# Mutating a minibinder against a cullin neddylation domain

The surface our binder covers is mostly helical, with a short stretch of strand and some loops at its edges. It belongs to a cullin neddylation domain-containing protein from Digenea, and the sequence shown may be just one domain of that protein.

Target: MPLTPENQVQSITVKESEPERQETRARADENRRYVIEATIVRVMKARKTLGHGQLVVEVIEQLKSRFVPTPVMIKQRIESLIEREFLARMEDDRRVYRYLA

Starting binder, 93 residues: SNEEEEEEEEEENNLIILFMFLVILMDKESIKKVKKLVVELDSEDHDIKKIIKKLRKIPGFKKSMKEIKKLFPEEFKDKSFDKFFNKVKNGLQ

Predicted complex (target, then binder):
């Protein structure tokens, strides 16, 4: 009687290959950049104008429970938002940003 | 002079980085005090030395300074920040 089916209840532990782990990490990094940008926009929309130091500290205060952005990450996201015209630097004090969008 | 402006700008940048780390580590009441100093730094007439003096008086300052080295070792590869950090920690000018 060869027909007793072996029920292979596979405990599916999804093991990521090395390329899949790299892709997962890249998606996580992209999500972090998105979260930082969304936080910057939310702060600037409420404040209208804000100095660089105040902006950075408010972003960190809001995000620290989820992950800790580096100073470089925040600066890069601010520069990206300026390039995309969500923010502008003030003419008289380039340490101060104003909300555009 | 160029040297004074460059040194002050460098100190401002390093102080902002330090504020970021302190806001990560400090309690809610101390963070309020740090945030007031951030506002003072953004003012046109700020005085970095006066701000540092006030920063050192915030409860938990010394404990937080010790933890920063443990949590953010990559930042201390920057010699400018490392020098600034030690000046603020030790109270030297």
């Amino acid at each position: 009687m060869p027909l007793t089916p072996e029920n292979q209840v596979q405990s599916i532990t999804v093991k990521e290959s090395e390329p899949e782990r790299q892709e997962t990490r890249a998606r996580a990094d992209e999500n972090r950049r998105y979260v930082i940008e969304a936080t910057i926009v939310r702060v600037m929309k409420a404040r209208k104008t804000l100095g660089h130091g105040q902006l950075v500290v408010e972003v960190i205060e809001q995000l620290k429970s989820r992950f800790v952005p580096t100073p470089v990450m925040i600066k890069q996201r601010i520069e990206s938002l300026i390039e995309r015209e969500f923010l502008a630097r003030m003419e008289d004090d380039r340490r101060v940003y104003r909300y555009l969008a | 002079s160029n040297e004074e402006e460059e040194e002050e700008e460098e100190e401002e940048n390093n102080l902002i980085i330090l504020f970021m780390f302190l806001v990560i580590l400090m309690d809610k009441e101390s963070i309020k005090k740090v945030k007031k100093l951030v506002v003072e730094l953004d003012s046109e007439d700020h005085d970095i030395k006066k701000i540092i003096k006030k920063l050192r008086k915030i409860p938990g300052f010394k404990k937080s300074m010790k933890e920063i080295k443990k949590l953010f070792p990559e930042e201390f590869k920057d010699k400018s920040f490392d020098k600034f950090f030690n000046k603020v920690k030790n109270g030297l000018q």

The target's G53, V56, V57, I60, V68 and P71 offer nonpolar surface, bordered by Q54, E61, K64 and R95. The binder meets them mainly with its first two helices. Every structure and binding change here is a computational prediction, with none observed in an experiment. Each new design is made from, and compared with, the best so far, which we call the working design. Mutations are always in the binder.

## N13D and D42E

What N13D and D42E do to predicted binding is strengthen it. In helix 2, D42 packs on the target's G51 and hydrogen-bonds to Q54 and R95. The longer E42 gives up R95, keeps G51 and Q54, packs on G53, and hydrogen-bonds to the backbone of H52 and G53. A carboxylate suits the exposed backbone at a helix's start, which may explain the gain, although the binder's V38 loses the target's V57. Position 13, in helix 1, has no steady contact before or after. Both mutations enter the working design.

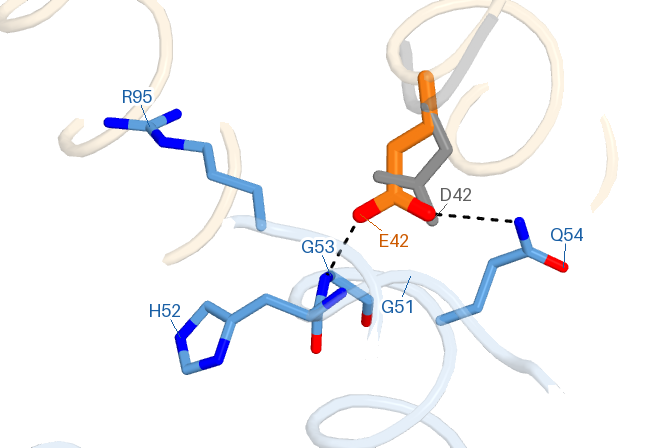
D42E near the target's G51, H52, G53, Q54 and R95, with the old side chain gray, the new one orange and target residues blue. The close-ups each come from a single predicted structure, whose polar contacts are dashed; only those that persist from model to model count as bonds in the text.

## I16T and I31R

I16T and I31R are expected to lower affinity sharply. I16, in helix 1, packs on the target's H52 and G53, while I31, in helix 2, only grazes E61 and K64. Both swaps replace hydrocarbon with polar groups, but the model cannot place this variant reliably, so its contacts are unknown. We keep neither.

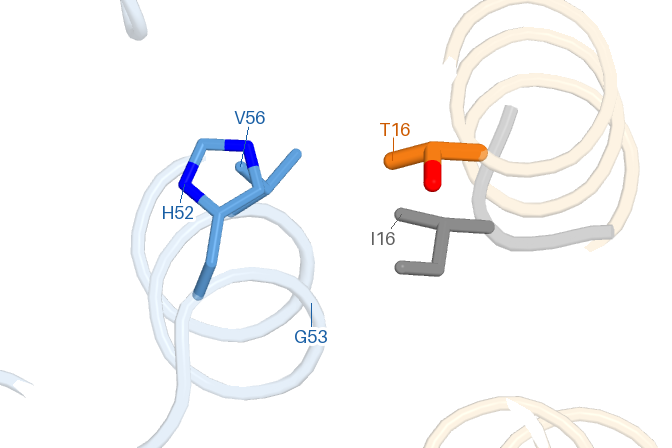
I16T beside the target's H52, G53 and V56.

## M20A and E42D

It seems from the model that the M20A, E42D variant binds much less strongly than the working design. M20, in helix 1, rests on the target's V56, I60 and P71, whereas alanine just brushes I60 and P71. D42 keeps G51 and Q54 but loses the backbone bonds to H52 and G53. The binder's V38 regains the target's V57. Either mutation could be responsible, and the pair is dropped.

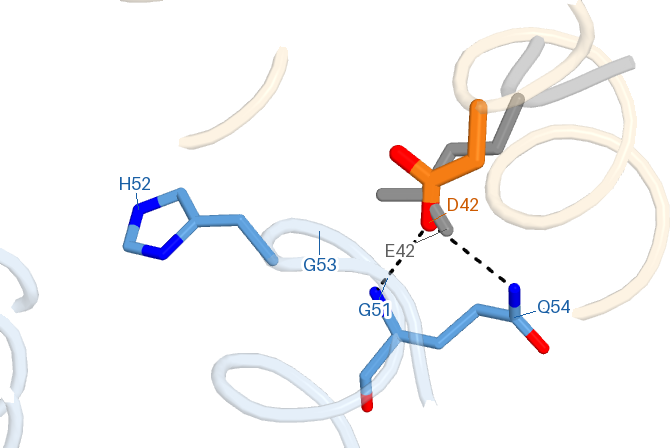
E42D with the target's G51, H52, G53 and Q54.

## D13Q and F19Y

If we introduce D13Q and F19Y, what we expect is looser binding. In helix 1, position 13 still lacks a steady partner, and either ring at 19 only skims the target's V57. The contacts do not explain the decline, and the working design stands.

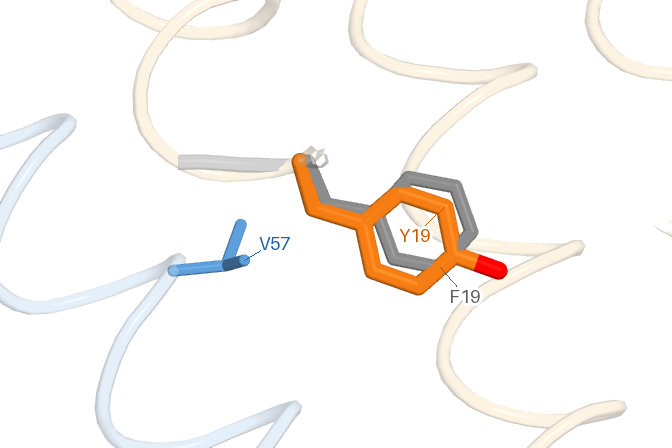
F19Y next to the target's V57.

## I16T and I24L

With I16T and I24L in place, predicted binding falls steeply. In the working design these helix 1 isoleucines pack on the target, I16 on H52 and G53 and I24 on I60 and V68. No dependable pose emerges for the variant. Its shared mutation with the I16T, I31R design makes threonine a suspect, without proving the case. We discard both changes.

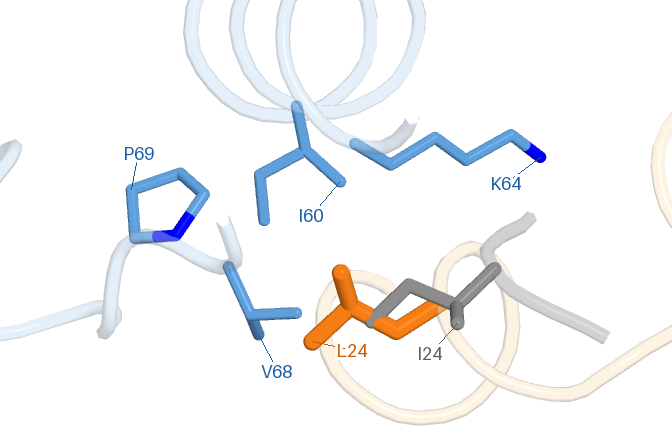
I24L among the target's I60, K64, V68 and P69.

## I17L and E42N

What I17L and E42N do to computed binding is weaken it greatly. I17, in helix 1, packs on the target's P71, and leucine branches differently. Asparagine at 42 is shorter than glutamate and uncharged, so it may hold the target's H52 and G53 backbone poorly. With the binding mode uncertain, this remains inference. Neither is retained.

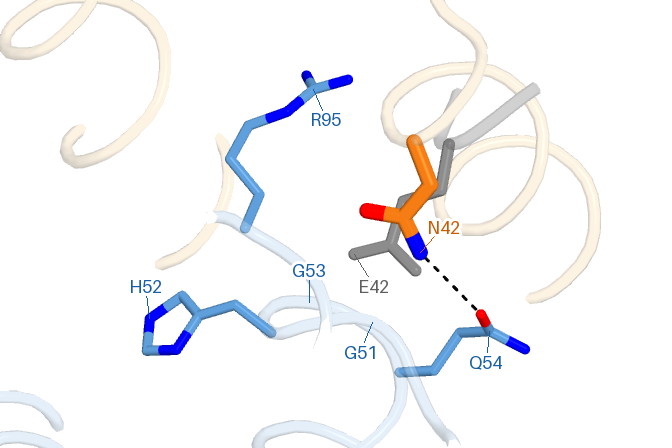
E42N near the target's G51, H52, G53, Q54 and R95.

## V23N and I31M

V23N and I31M are expected to reduce affinity by a wide margin. V23, in helix 1, packs on the target's V57, I60 and E61, and makes a backbone hydrogen bond to K64. A polar amide may suit that largely nonpolar spot badly, while methionine alters a marginal contact at 31. The model finds no convincing placement, and we move on without them.

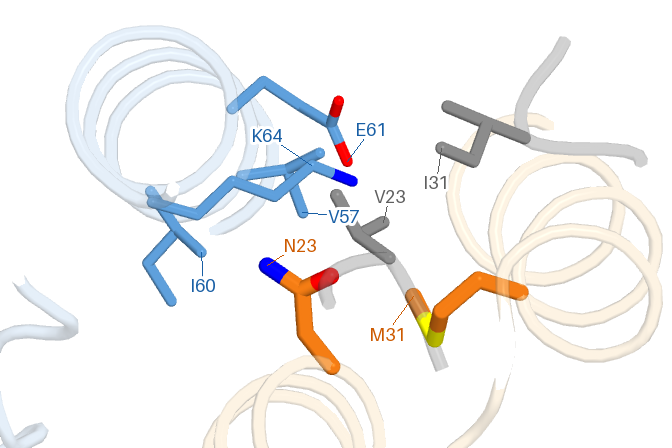
V23N and I31M with the target's V57, I60, E61 and K64.

## E12I and M20A

It seems that the E12I, M20A variant binds far more strongly than the working design, as modelled. In helix 1, E12's salt bridge to the target's R95 gives way to isoleucine packing against that arginine. The binder's E9 takes up the salt bridge and adds a backbone hydrogen bond. A20 keeps P71 but gives up V56 and I60, and the binder's V23 loses the target's E61.

Arginine has a hydrocarbon stem as well as a charged tip, and engaging both may explain the gain. M20A has now appeared with opposite outcomes, so its companion mutation matters. Both changes join the working design.

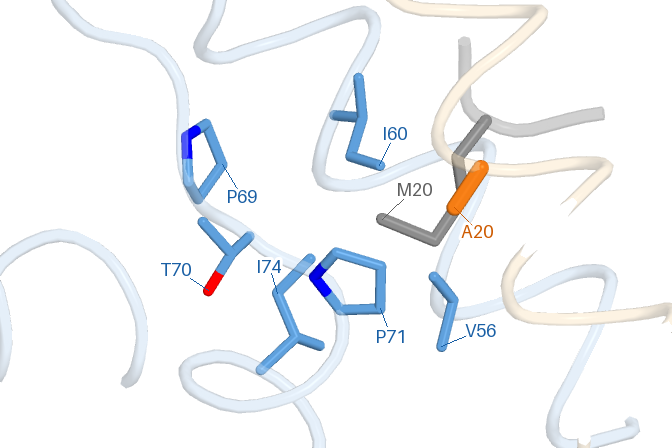
M20A facing the target's V56, I60, P69, T70, P71 and I74.

## V23L and V38T

If we introduce V23L and V38T, what the model shows is much looser binding. V23 packs on the target's V57, and V38, in helix 2, on G53 and Q54. Leucine adds bulk, and threonine trades a methyl for a hydroxyl. Either might disturb a close fit, but the pose is too uncertain to tell. We keep both valines.

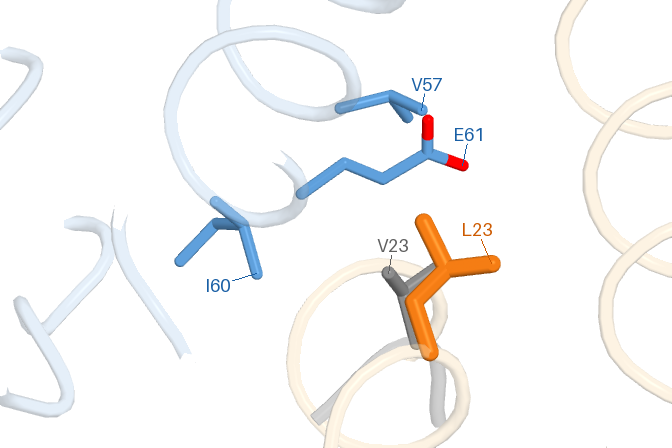
V23L beside the target's V57, I60 and E61.

## E9Q and I24L

With E9Q and I24L in place, computed binding drops heavily. Neutral Q9 loses the salt bridge and backbone bond to the target's R95, and the binder's I12 stops packing there too. L24 still meets the target's I60 and V68, and the binder's V23 regains E61. The loosened hold on R95 is the likelier cause, though leucine is not cleared. Neither goes forward.

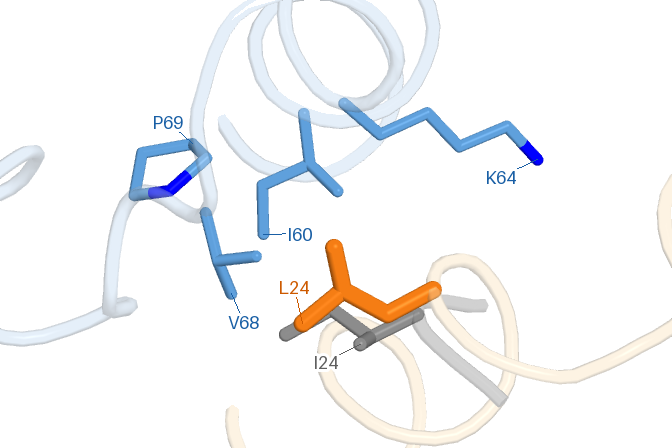
I24L against the target's I60, K64, V68 and P69.

## V23F and E42D

What V23F and E42D do to predicted binding is weaken it severely. Phenylalanine puts a large ring where valine meets the target's V57. Aspartate shortens the side chain that now bonds to the backbone of the target's H52, G53 and Q54. Crowding and lost reach are both plausible, but there is no trustworthy complex to inspect. The working design is unchanged.

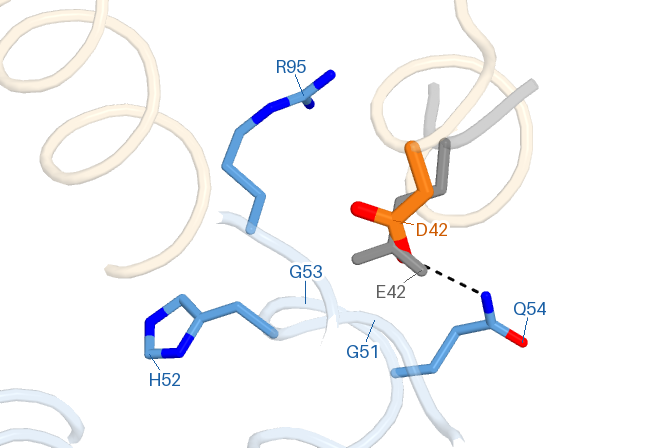
E42D alongside the target's G51, H52, G53, Q54 and R95.

## V38K and E42D

V38K and E42D are expected to lower affinity drastically. Both positions in helix 2 face the target's G53 and Q54. Glycine allows a close approach, which may leave little room for a long, charged lysine, and aspartate again shortens position 42. The model cannot settle on a pose, and we set the pair aside.

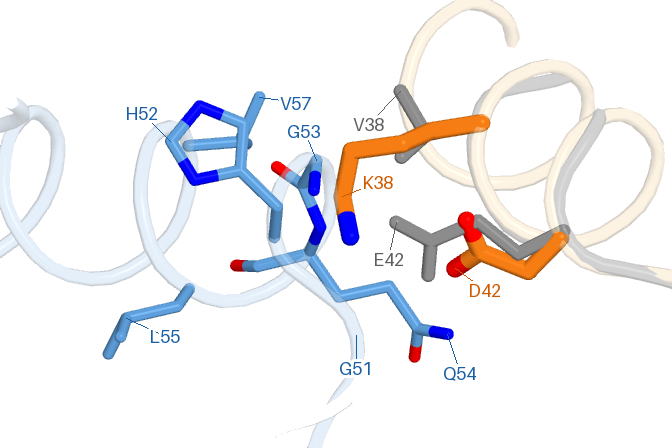
E42D and V38K, laid onto the earlier design's pose, with the target's G51, H52, G53, Q54, L55 and V57.

## I17V and V23W

It seems that the I17V, V23W variant binds far less strongly in the prediction. Valine trims the side chain resting on the target's P71, while tryptophan brings a great deal of bulk toward V57. A clash at 23 is conceivable, but the variant has no reliable placement to confirm it. Both are left behind.

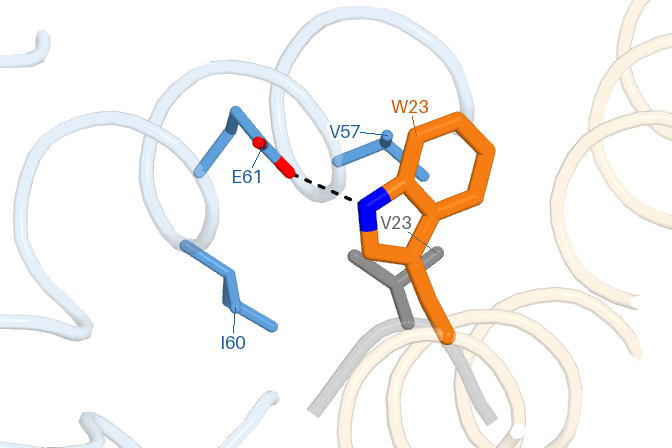
V23W near the target's V57, I60 and E61.

## A20I and I31W

If we introduce A20I and I31W, what we expect is much weaker binding. A20 packs on the target's P71, and I31 lightly touches E61 and K64. Both replacements are larger, yet methionine once fitted at 20, so size alone is an incomplete explanation. The pose is unresolved, and we adopt neither.

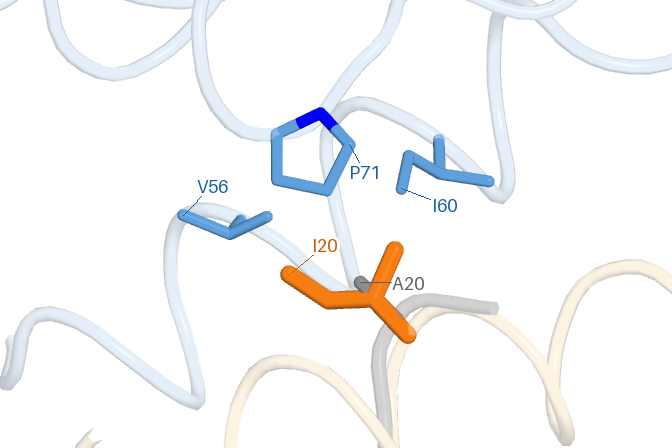
A20I facing the target's V56, I60 and P71.

## E9M and I31F

With E9M and I31F in place, predicted binding falls. M9 keeps the backbone bond to the target's R95 and packs against it, but cannot form a salt bridge. F31 now packs on the target's E61. As with glutamine at 9, the missing charge may matter, and the added packing does not appear to compensate. We stay with the working design.

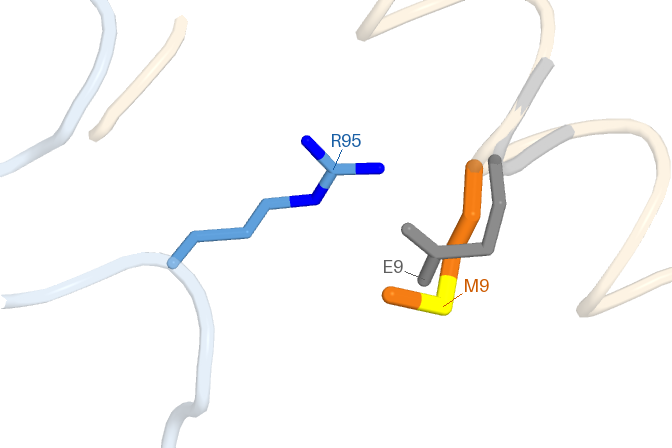
E9M beside the target's R95.

## H46Y and E75Q

What H46Y and E75Q do to modelled binding is strengthen it. Position 46, in a loop, has no steady target contact with either side chain. In helix 5, E75 grazes the target's T70 and V72, and Q75 only V72. These contacts offer no clear reason for the improvement. Both mutations are carried into the working design.

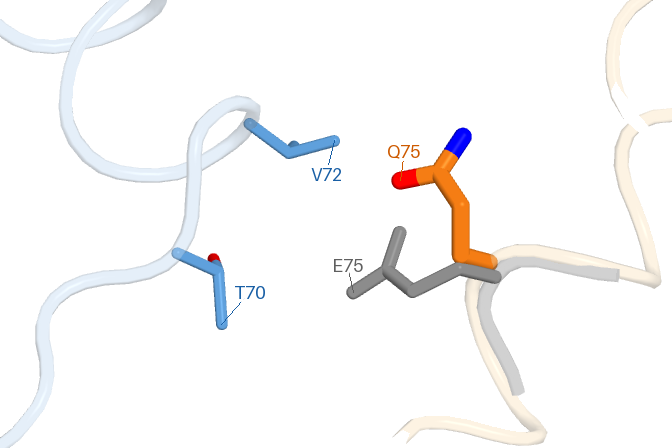
E75Q near the target's T70 and V72.

## I16S and V23I

I16S and V23I are expected to lower affinity. Serine loses the packing on the target's H52 and G53. I23 keeps the backbone bond to K64 but no longer packs on V57. In helix 2, V38 and E42 gain packing on the target's V57 and Q54 respectively, but E42 loses its bond to H52 and its packing on G53. As with threonine, a small polar residue at 16 may support this region poorly. We take neither mutation.

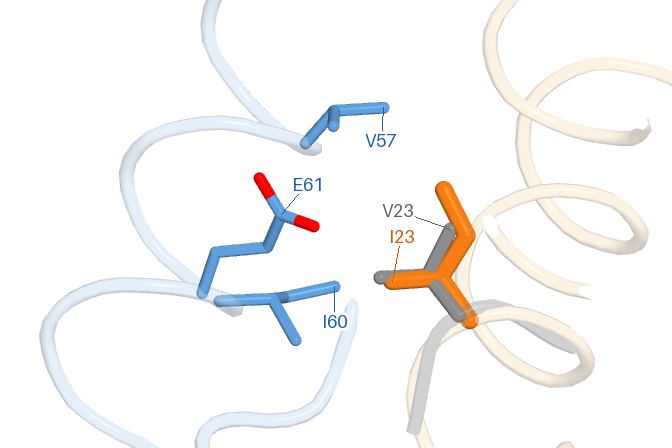
V23I with the target's V57, I60 and E61.

## V39K and K50E

It seems that the V39K, K50E variant binds about as strongly as the working design, according to the model. In helix 2, lysine packs on the target's Q54 as valine does, perhaps using its hydrocarbon stem. Position 50, in helix 3, has no steady contact with either charge. The working design stays as it is.

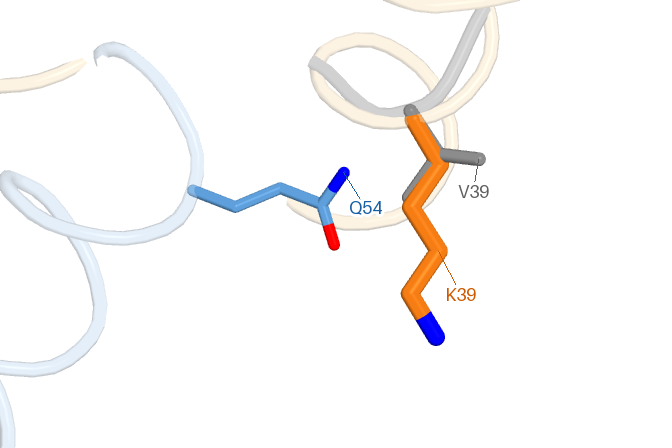
V39K next to the target's Q54.

## The final design

The best design overall carries E12I, N13D, M20A, D42E, H46Y and E75Q. It is predicted to bind far more strongly than the starting binder, and the model is confident of its interface.

Final binder: SNEEEEEEEEEIDNLIILFAFLVILMDKESIKKVKKLVVELESEDYDIKKIIKKLRKIPGFKKSMKEIKKLFPEQFKDKSFDKFFNKVKNGLQ

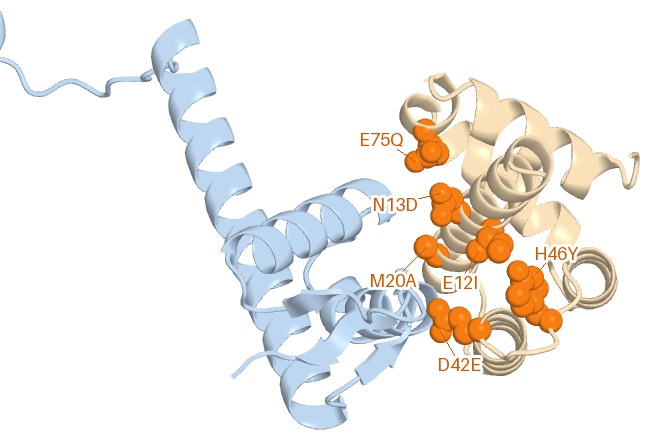
The whole final complex, with the target pale blue, the binder pale orange and side chains that differ from the start as orange spheres.

## What this target wants from a binder

Because mutations come in pairs, these preferences are inferences. At the target's R95, the predictions favor charge and packing together: the binder's E9 and, in the final model, D13 form salt bridges, while I12 lies against the arginine. At the start of the target's helix, they favor glutamate at binder position 42, long enough to reach the backbone of H52, G53 and Q54.

Between these polar anchors and beyond them, the predictions favor nonpolar side chains of modest size. The binder's I16 and V38 flank the target's G53, V23 meets V57, and I24 covers I60 and V68. The binder's I17, A20 and F21 gather on the target's P71, with alanine favored in the company of I12. The binder's K35 adds a salt bridge to the target's E61, and position 39 appears to accept valine or lysine.

The predictions argue against removing the charge at 9, shortening 42, or placing polar residues at 16 or 38. They also discourage replacing V23, I24, I17 or I31, since every design that does so has weaker predicted binding, even when the substitution looks conservative.